# Side-chain requirements of a minibinder against an NTF2-related export protein

Target, the NTF2-related export protein from Flustrina: MTALLLSEKENFKFSEASEAATQFSKIFYERYDGRRQDLEKLYMLDATLIWNGNSVSGAANICKYLAELPPSGNTKVECIDCQPLPDDLTEGRTSMVVNVMGVIRYATRKPQSVPFTETFIMTTQSSNAGSIVWKIAKDCFRLIE

Starting minibinder: SEDLSFEEFVDYFYEEYRKMSFEERERFAEAYAKFLDANEGEDPSEEALMEFMRRFLEELRQQ

This is the structural model for those sequences.
Amino acid sequence: MTALLLSEKENFKFSEASEAATQFSKIFYERYDGRRQDLEKLYMLDATLIWNGNSVSGAANICKYLAELPPSGNTKVECIDCQPLPDDLTEGRTSMVVNVMGVIRYATRKPQSVPFTETFIMTTQSSNAGSIVWKIAKDCFRLIE
Amino acid sequence: SEDLSFEEFVDYFYEEYRKMSFEERERFAEAYAKFLDANEGEDPSEEALMEFMRRFLEELRQQ
Repeated sequence: MTALLLSEKENFKFSEASEAATQFSKIFYERYDGRRQDLEKLYMLDATLIWNGNSVSGAANICKYLAELPPSGNTKVECIDCQPLPDDLTEGRTSMVVNVMGVIRYATRKPQSVPFTETFIMTTQSSNAGSIVWKIAKDCFRLIE
Repeated sequence: SEDLSFEEFVDYFYEEYRKMSFEERERFAEAYAKFLDANEGEDPSEEALMEFMRRFLEELRQQ
């Protein structure tokens, strides 16, 4: 089947991606607000982050960067859109793009809630036990001020 | 006066926050979430946030 002949099978694939993206985002923002040090394992070793225009490379560096940002609370996800990426673009890895929109509230000089967007490029890793783990390959975060 | 402005106090709090252990930061995260919930979805006033932060630091320093 070619990419131009999308089918009901493709629609089920989108539904599975949507559920995975929703579950992953819930975990991500729960950790971001509550246990930011626990984000590192959600990133691929060689992941990249752009945080409001600041580039960071590597899961350990990303986690360190995020941990130095001000504390946050009650991040609310308002919308998630996602799309599976074609196998030929991802060297056969199951991958998706995830767009999140929501509001976040940092404990800073400007304590108001702020809209944000975040885009993840996510991919799976197979463990030796055969389980599937979603991880972030690319992350772009933007506060809308 | 020894009273800090809001901006000065938040800067001071942030310096203290960066010294906190992961466990202490997790306790702050839980307390902050409850503080925000008590504001019923409204943005906290500067005075309310300063009072919250001051109380948290006092509790953290008690043995």

The site consists mostly of target loops, with a few helical residues beside them. It spans D33 to Q37, A67 to N74 and R105 to S113, and combines charged side chains with prolines, glycines and accessible backbone. The 63-residue binder meets it with three helices and a connecting loop.

All structures and changes in binding described here are computed, and none has been measured. Each variant is compared with its parent, the best design up to that point. Edits always refer to binder residues.

## Positions 36 and 17, facing target L69 to N74

The first variant is L36K. In the starting design, L36 of helix 2 packs against target G73, N74 and R105. The edit is predicted to make the binder bind much worse, and it is dropped. The variant has no reliable placement on the target, so its contacts cannot be read. Plausibly, lysine costs a nonpolar contact while bringing a positive charge close to the target's R105.

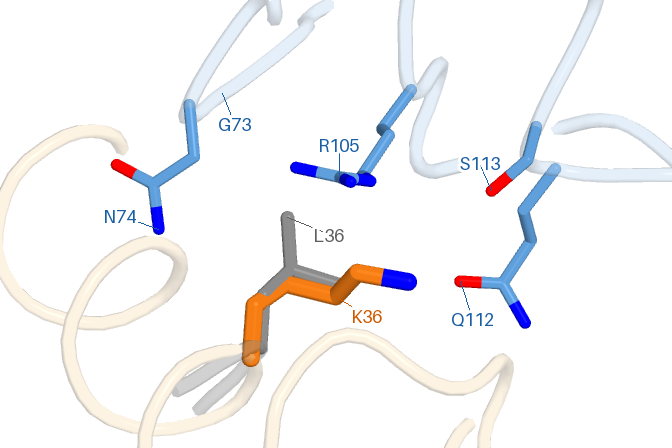
L36K near target G73, N74 and R105, with the old side chain in gray, the new one in orange and target residues in blue. Each close-up shows one of several predicted models, with close polar atoms joined by dashes; a bond that most other predictions lack is treated as absent in the text.

Y17F+L36M changes the same leucine together with Y17 of helix 1, which rests on target P71. Predicted binding is greatly diminished, and neither edit is kept. F17 has no persistent contact, and M36 retains target G73 and R105 but not N74. Binder Y14 shifts toward target A107, while the hydrogen bonds from binder Y14 and R25 to the backbone of target E68 and A67 disappear. Even these conservative edits seem to disturb the fit, though their shares cannot be separated.

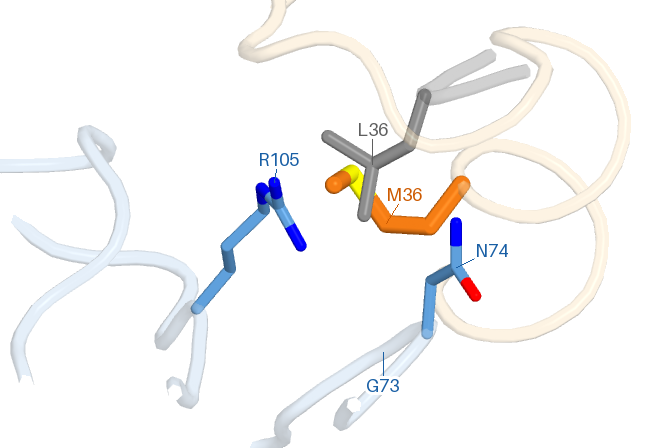
L36M beside target G73, N74 and R105.

Y17L alone replaces the ring on target P71 with an aliphatic side chain. It strongly destabilizes the modelled complex and is discarded. No dependable binding geometry emerges. Aromatic faces stack well against proline rings, and leucine may lack the reach and flat surface to substitute.

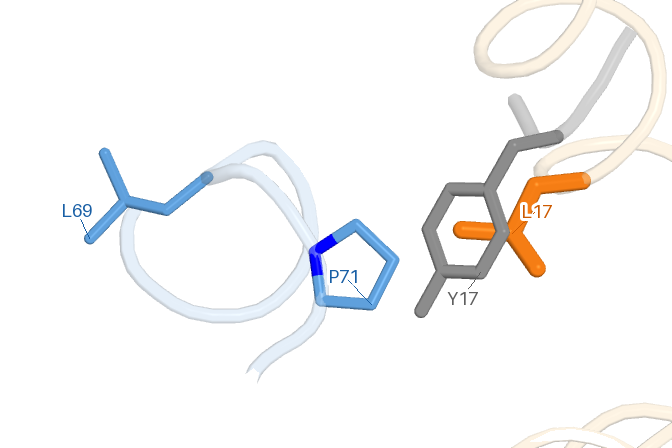
Y17L with target L69 and P71.

Y17W+R27Q pairs another replacement of the tyrosine on target P71 with an edit at R27, a helix 2 residue with no regular target contact. The pair is predicted to make the binder bind better, and this variant becomes the parent. W17 packs on target L69 as well as P71, Q27 stays out of contact, and binder E26 no longer lies close to the like-charged target D38. The broader indole ring is the likelier cause, but neither edit is tested alone.

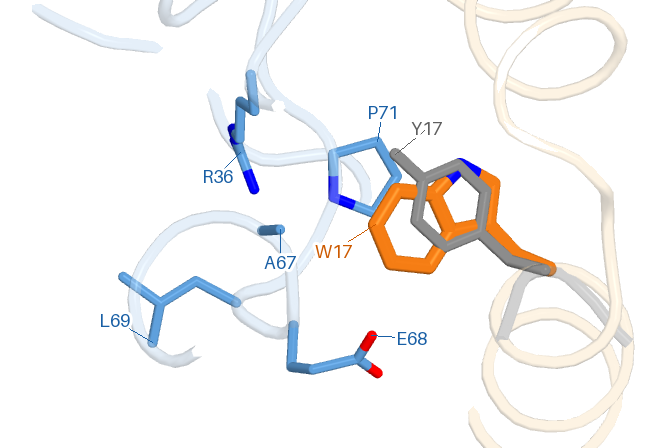
Y17W among target A67, E68, L69 and P71.

## The patches around target R35 and T108

E26Y alters a helix 2 glutamate that packs on target R35 and hydrogen-bonds to Q37. Computed binding is diminished, so the parent stands. Tyrosine packs on target G34 and R35 but loses the bond to Q37. A carboxylate probably suits this polar, positively charged patch better than a ring does.

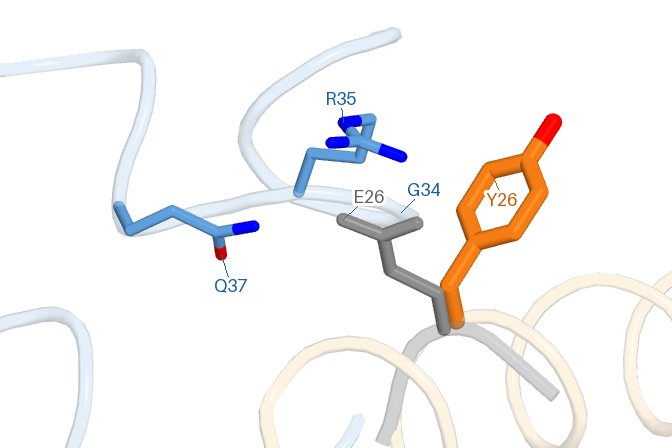
E26Y beside target G34, R35 and Q37.

V10A shortens a helix 1 residue that lies against target T108 and R109. The edit stabilizes the predicted complex and is carried forward with Y17W+R27Q. A10 touches only T108, while binder F6 gains contact with target K110, F13 with T108 and Y14 with L69. In exchange, binder E7 and D11 lose their packing and salt bridge, respectively, with target R109, and the backbone of binder A33 loses its hydrogen bond to target N74. The smaller side chain may let helix 1 settle so that its aromatic residues pack more fully, outweighing the lost polar contacts.

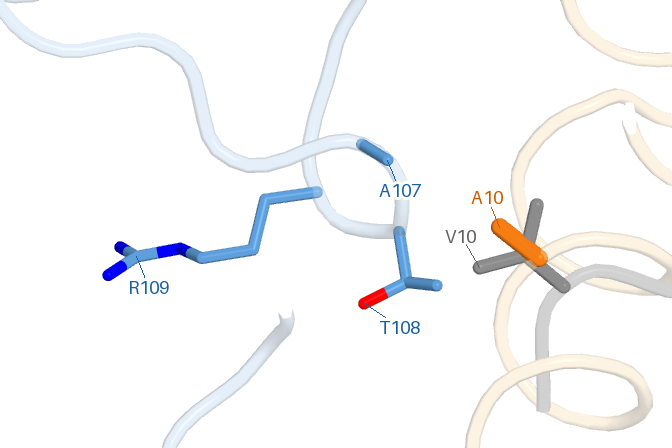
V10A next to target A107, T108 and R109.

F13Y+L36I modifies the phenylalanine now on target T108 and the leucine on target G73, N74 and R105. The binder is expected to bind much worse, and the pair is rejected. Y13 still meets T108, but I36 loses G73, and binder Y14 leaves target L69. Isoleucine branches closer to the backbone than leucine and may fit this loop poorly, although the added hydroxyl at position 13 could also be responsible.

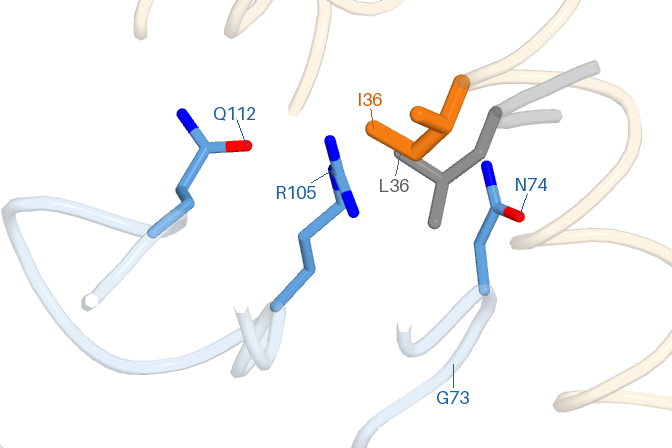
L36I with target G73, N74 and R105.

F13E puts a charge in place of the ring that packs on target T108. Predicted binding is sharply diminished, and F13 is retained. E13 makes no lasting contact, and the binder shifts: its F6 leaves target R109, K110 and P111, while its L4 and F9 meet target W51 and T108. The phenylalanine probably helps hold helix 1 in position, a role that a water-seeking carboxylate fills poorly.

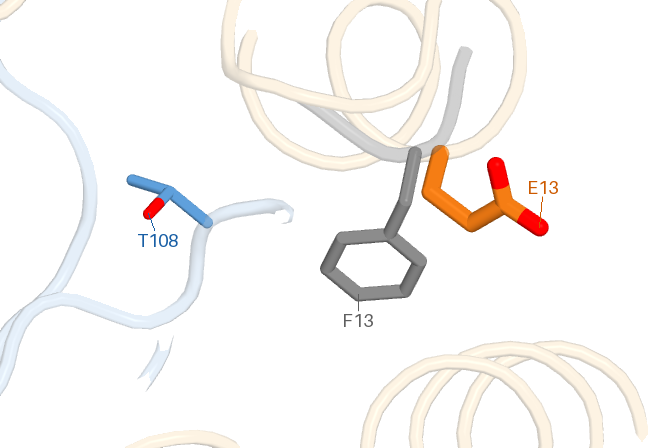
F13E and target T108.

A10L+E26Q enlarges the alanine on target T108 and neutralizes E26, which in this parent forms a salt bridge with target R35 as well as bonding to Q37. The pair destabilizes the modelled complex and is not adopted. L10 reaches target T108 and R109, but binder F6 loses R109, and Q26 only grazes target G34, R35 and Q37. Crowding at position 10 and the missing charge at 26 are both plausible costs.

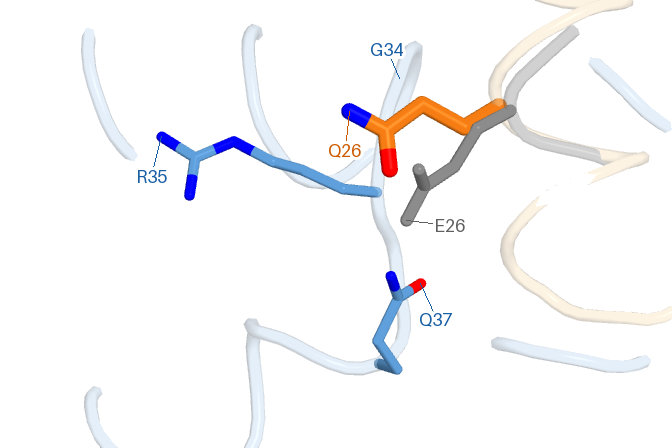
E26Q near target G34, R35 and Q37.

## Helix 3 and the middle of helix 2

L49E replaces a helix 3 leucine that packs on target P111. It is predicted to make the binder bind worse and is set aside. E49 turns to target Q112 and hydrogen-bonds to it, and binder E46 gains a salt bridge with target K110. However, neither position 49 nor binder F6 now covers P111, and the bridge between binder E26 and target R35 is gone. Exposed polar pairs, which compete with water, apparently do not repay these losses.

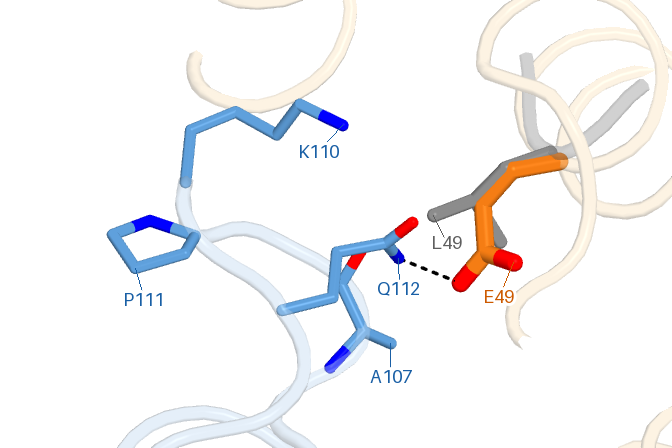
L49E among target K110, P111 and Q112.

A29H introduces a ring where a helix 2 alanine touches target G34. Computed binding is essentially preserved, and the parent is unchanged. H29 hydrogen-bonds to the backbone of target D33 and S72 and packs on D33, G34, P71 and S72. Meanwhile, binder Y14 loses target P71, and W17 trades its packing on target L69 for a hydrogen bond to that residue's backbone. There is room for histidine, but its gains may be offset by poorer aromatic packing nearby.

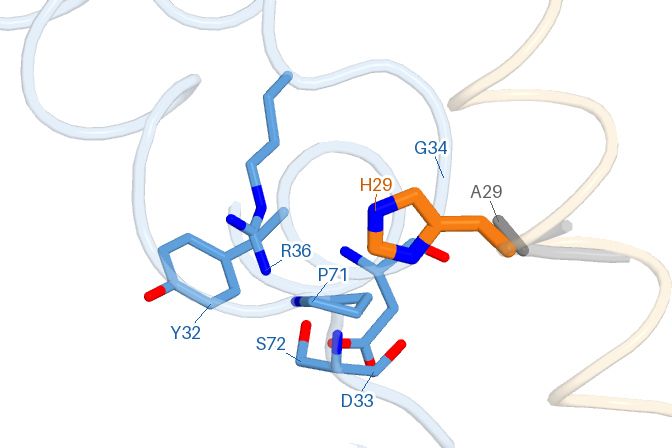
A29H surrounded by target D33, G34, P71 and S72.

E46L+L49W changes two helix 3 residues that both touch target P111. Together they greatly destabilize the predicted complex, and both are dropped. L46 stays on P111, while W49 packs on target A107, T108 and P111 and hydrogen-bonds to the A107 backbone. Farther away, binder Y14 loses target L69 and P71, and binder E26 loses its bridge to target R35. The added bulk may lever the binder off its other contacts, although E46L could contribute too.

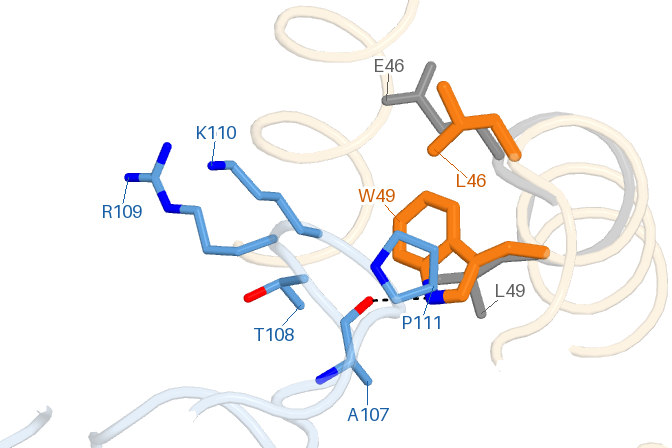
L49W and E46L against target A107, T108 and P111.

## Hydrogen bonds and charges across the site

A10N+E26V makes the residue on target T108 polar and the partner of target R35 and Q37 nonpolar. The binder is expected to bind worse, so the parent is kept. N10 hydrogen-bonds to the backbone of target T108 and R109, but binder F6 again loses R109. V26 merely packs on R35, with no salt bridge or hydrogen bond. The result fits a preference for alanine at 10 and glutamate at 26, without showing which matters more.

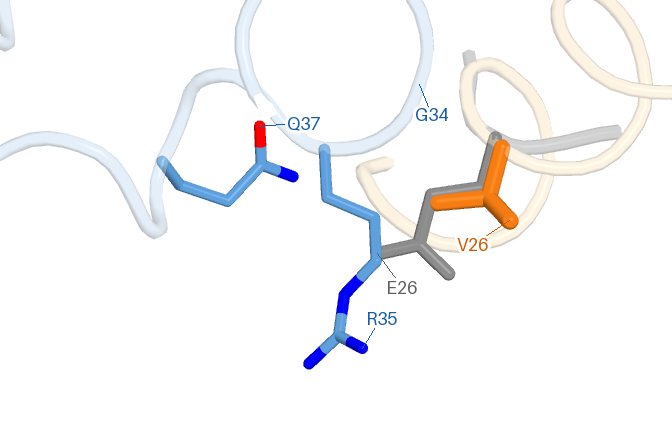
E26V beside target G34, R35 and Q37.

R18K+E51D conserves charge at R18 of helix 1, which forms a salt bridge with target E68, and at E51 of helix 3, which has no stable target contact. Predicted binding is about the same, and the edits are not carried forward. K18 only brushes E68, and D51 remains out of contact. This bridge seems to contribute little, perhaps because binder R25 also pairs with E68 in the parent.

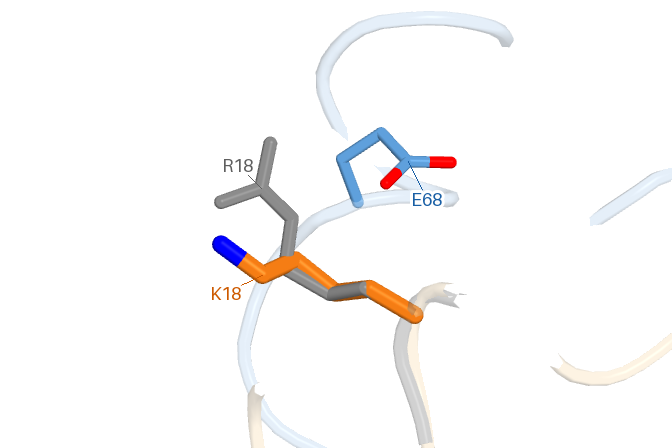
R18K and target E68.

Y32D+E42Q replaces the helix 2 tyrosine lying across target S72, G73 and A107, along with a loop glutamate in marginal contact with target R105. The pair strongly destabilizes the computed complex and is rejected. D32 forms a salt bridge with R105 but gives up the tyrosine's packing, and Q42 has no consistent contact. Binder F28 also loses target A107, and the links from binder F6 and E26 to target R109 and R35 weaken. Removing a ring that spans two target loops is the likelier cause, though it is not isolated.

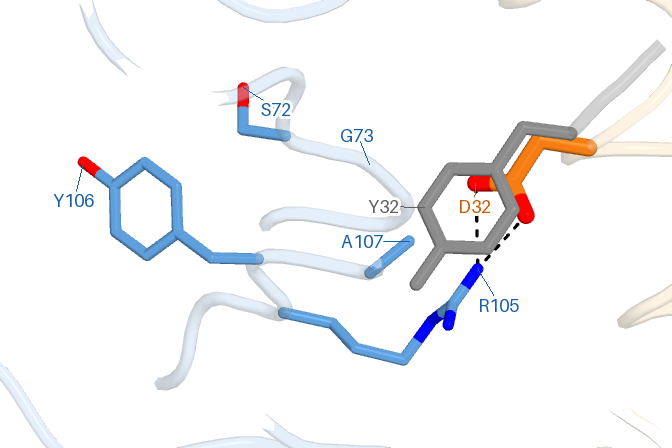
Y32D among target S72, G73, R105 and A107.

A10H+A33N enlarges two alanines, one on target T108 and the other, in helix 2, just within reach of target N74. The variant is predicted to bind worse and is discarded. H10 still packs on T108, and N33 hydrogen-bonds to the N74 backbone, with further bonds forming to target R105, A107 and S113. Yet binder F6 loses target R109 and P111, and binder P44 loses P111. As with leucine and asparagine, a larger residue at position 10 coincides with poorer F6 packing, which suggests crowding, although each comes with a second edit.

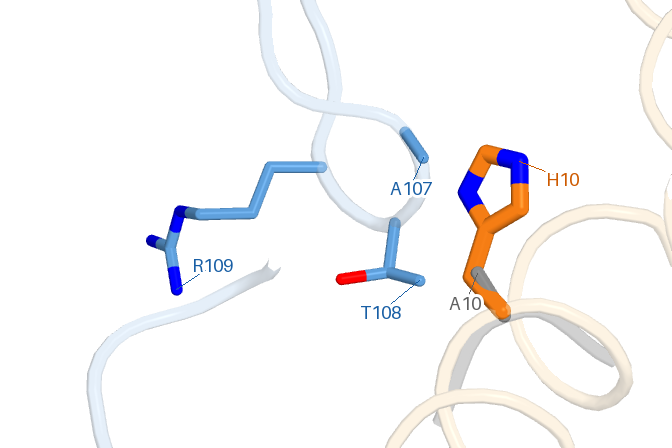
A10H next to target A107, T108 and R109.

## Side-chain size against the target loops

E26W+L36W places tryptophans at the glutamate paired with target R35 and Q37 and at the leucine on target G73, N74 and R105. Modelled binding is severely diminished, and neither edit is kept. The binder's position is too uncertain to assign contacts. Loss of the charge at 26, excess bulk at 36, or both could account for the result.

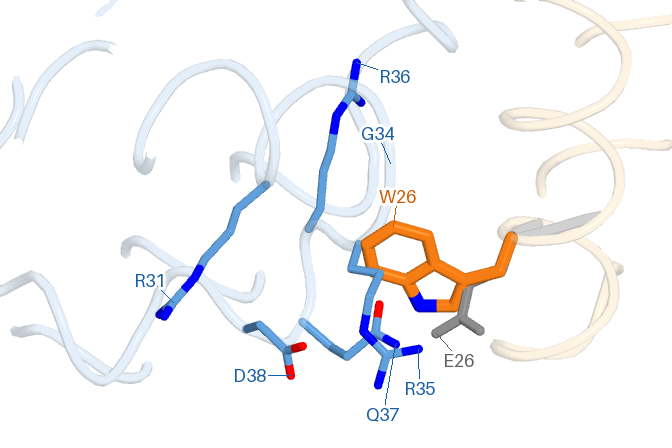
E26W, with the variant laid onto the parent's pose, near target G34, R35, Q37 and D38.

W17L shrinks the residue that covers target L69 and P71. It greatly destabilizes the predicted complex, and tryptophan stays. L17 touches only P71, and the salt bridges from binder R18 and R25 to target E68, and from binder E26 to target R35, are lost. Together with Y17L, this suggests that a large ring here supports the neighboring interface as well as making contacts of its own.

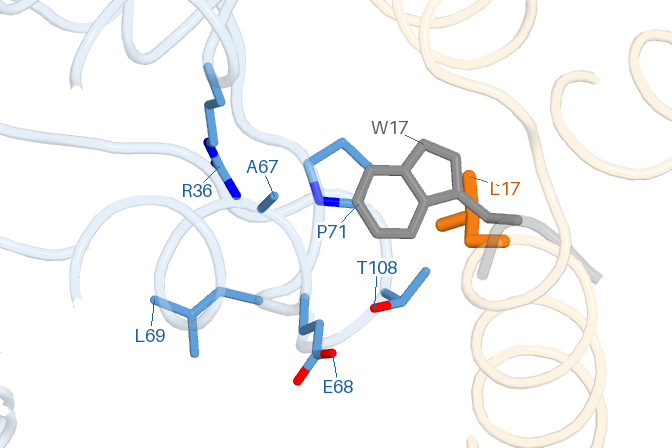
W17L with target E68, L69 and P71.

## The resulting interface

The best design overall is V10A+Y17W+R27Q. It is predicted to bind far better than the starting design, and its interface is modelled with confidence.

Final sequence: SEDLSFEEFADYFYEEWRKMSFEEREQFAEAYAKFLDANEGEDPSEEALMEFMRRFLEELRQQ

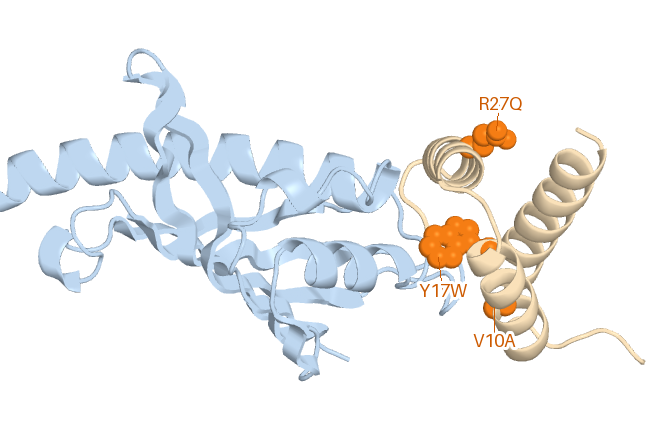
The whole final complex, with the target in pale blue, the binder in pale orange and the side chains that differ from the start as orange spheres.

The predictions favor a binder that covers this target's loops with closely fitted aromatic and aliphatic side chains. On helix 1, they favor a large ring at 17, with tryptophan in the best design, over target L69 and P71, and phenylalanine at 13 and a small alanine at 10 against target T108. Binder F6 and Y14, never edited, extend this surface to target R109–P111 and E68–P71. On helices 2 and 3, the preferred residues are leucine at 36 against target G73, N74 and R105, leucine at 49 on target P111 and, on the evidence of a paired edit, tyrosine at 32 across target S72, G73 and A107. The best-supported polar preference is glutamate at 26, facing target R35 and Q37, while positions 18, 29 and 51 tolerate the replacements tried.

The predictions argue against charges at packing positions 13, 32, 36 and 49, against leucine at 17 and, less directly, against extra bulk at 10, 36 and 49. Above all, they discourage adding a hydrogen bond or salt bridge at the expense of existing packing on the target's loops.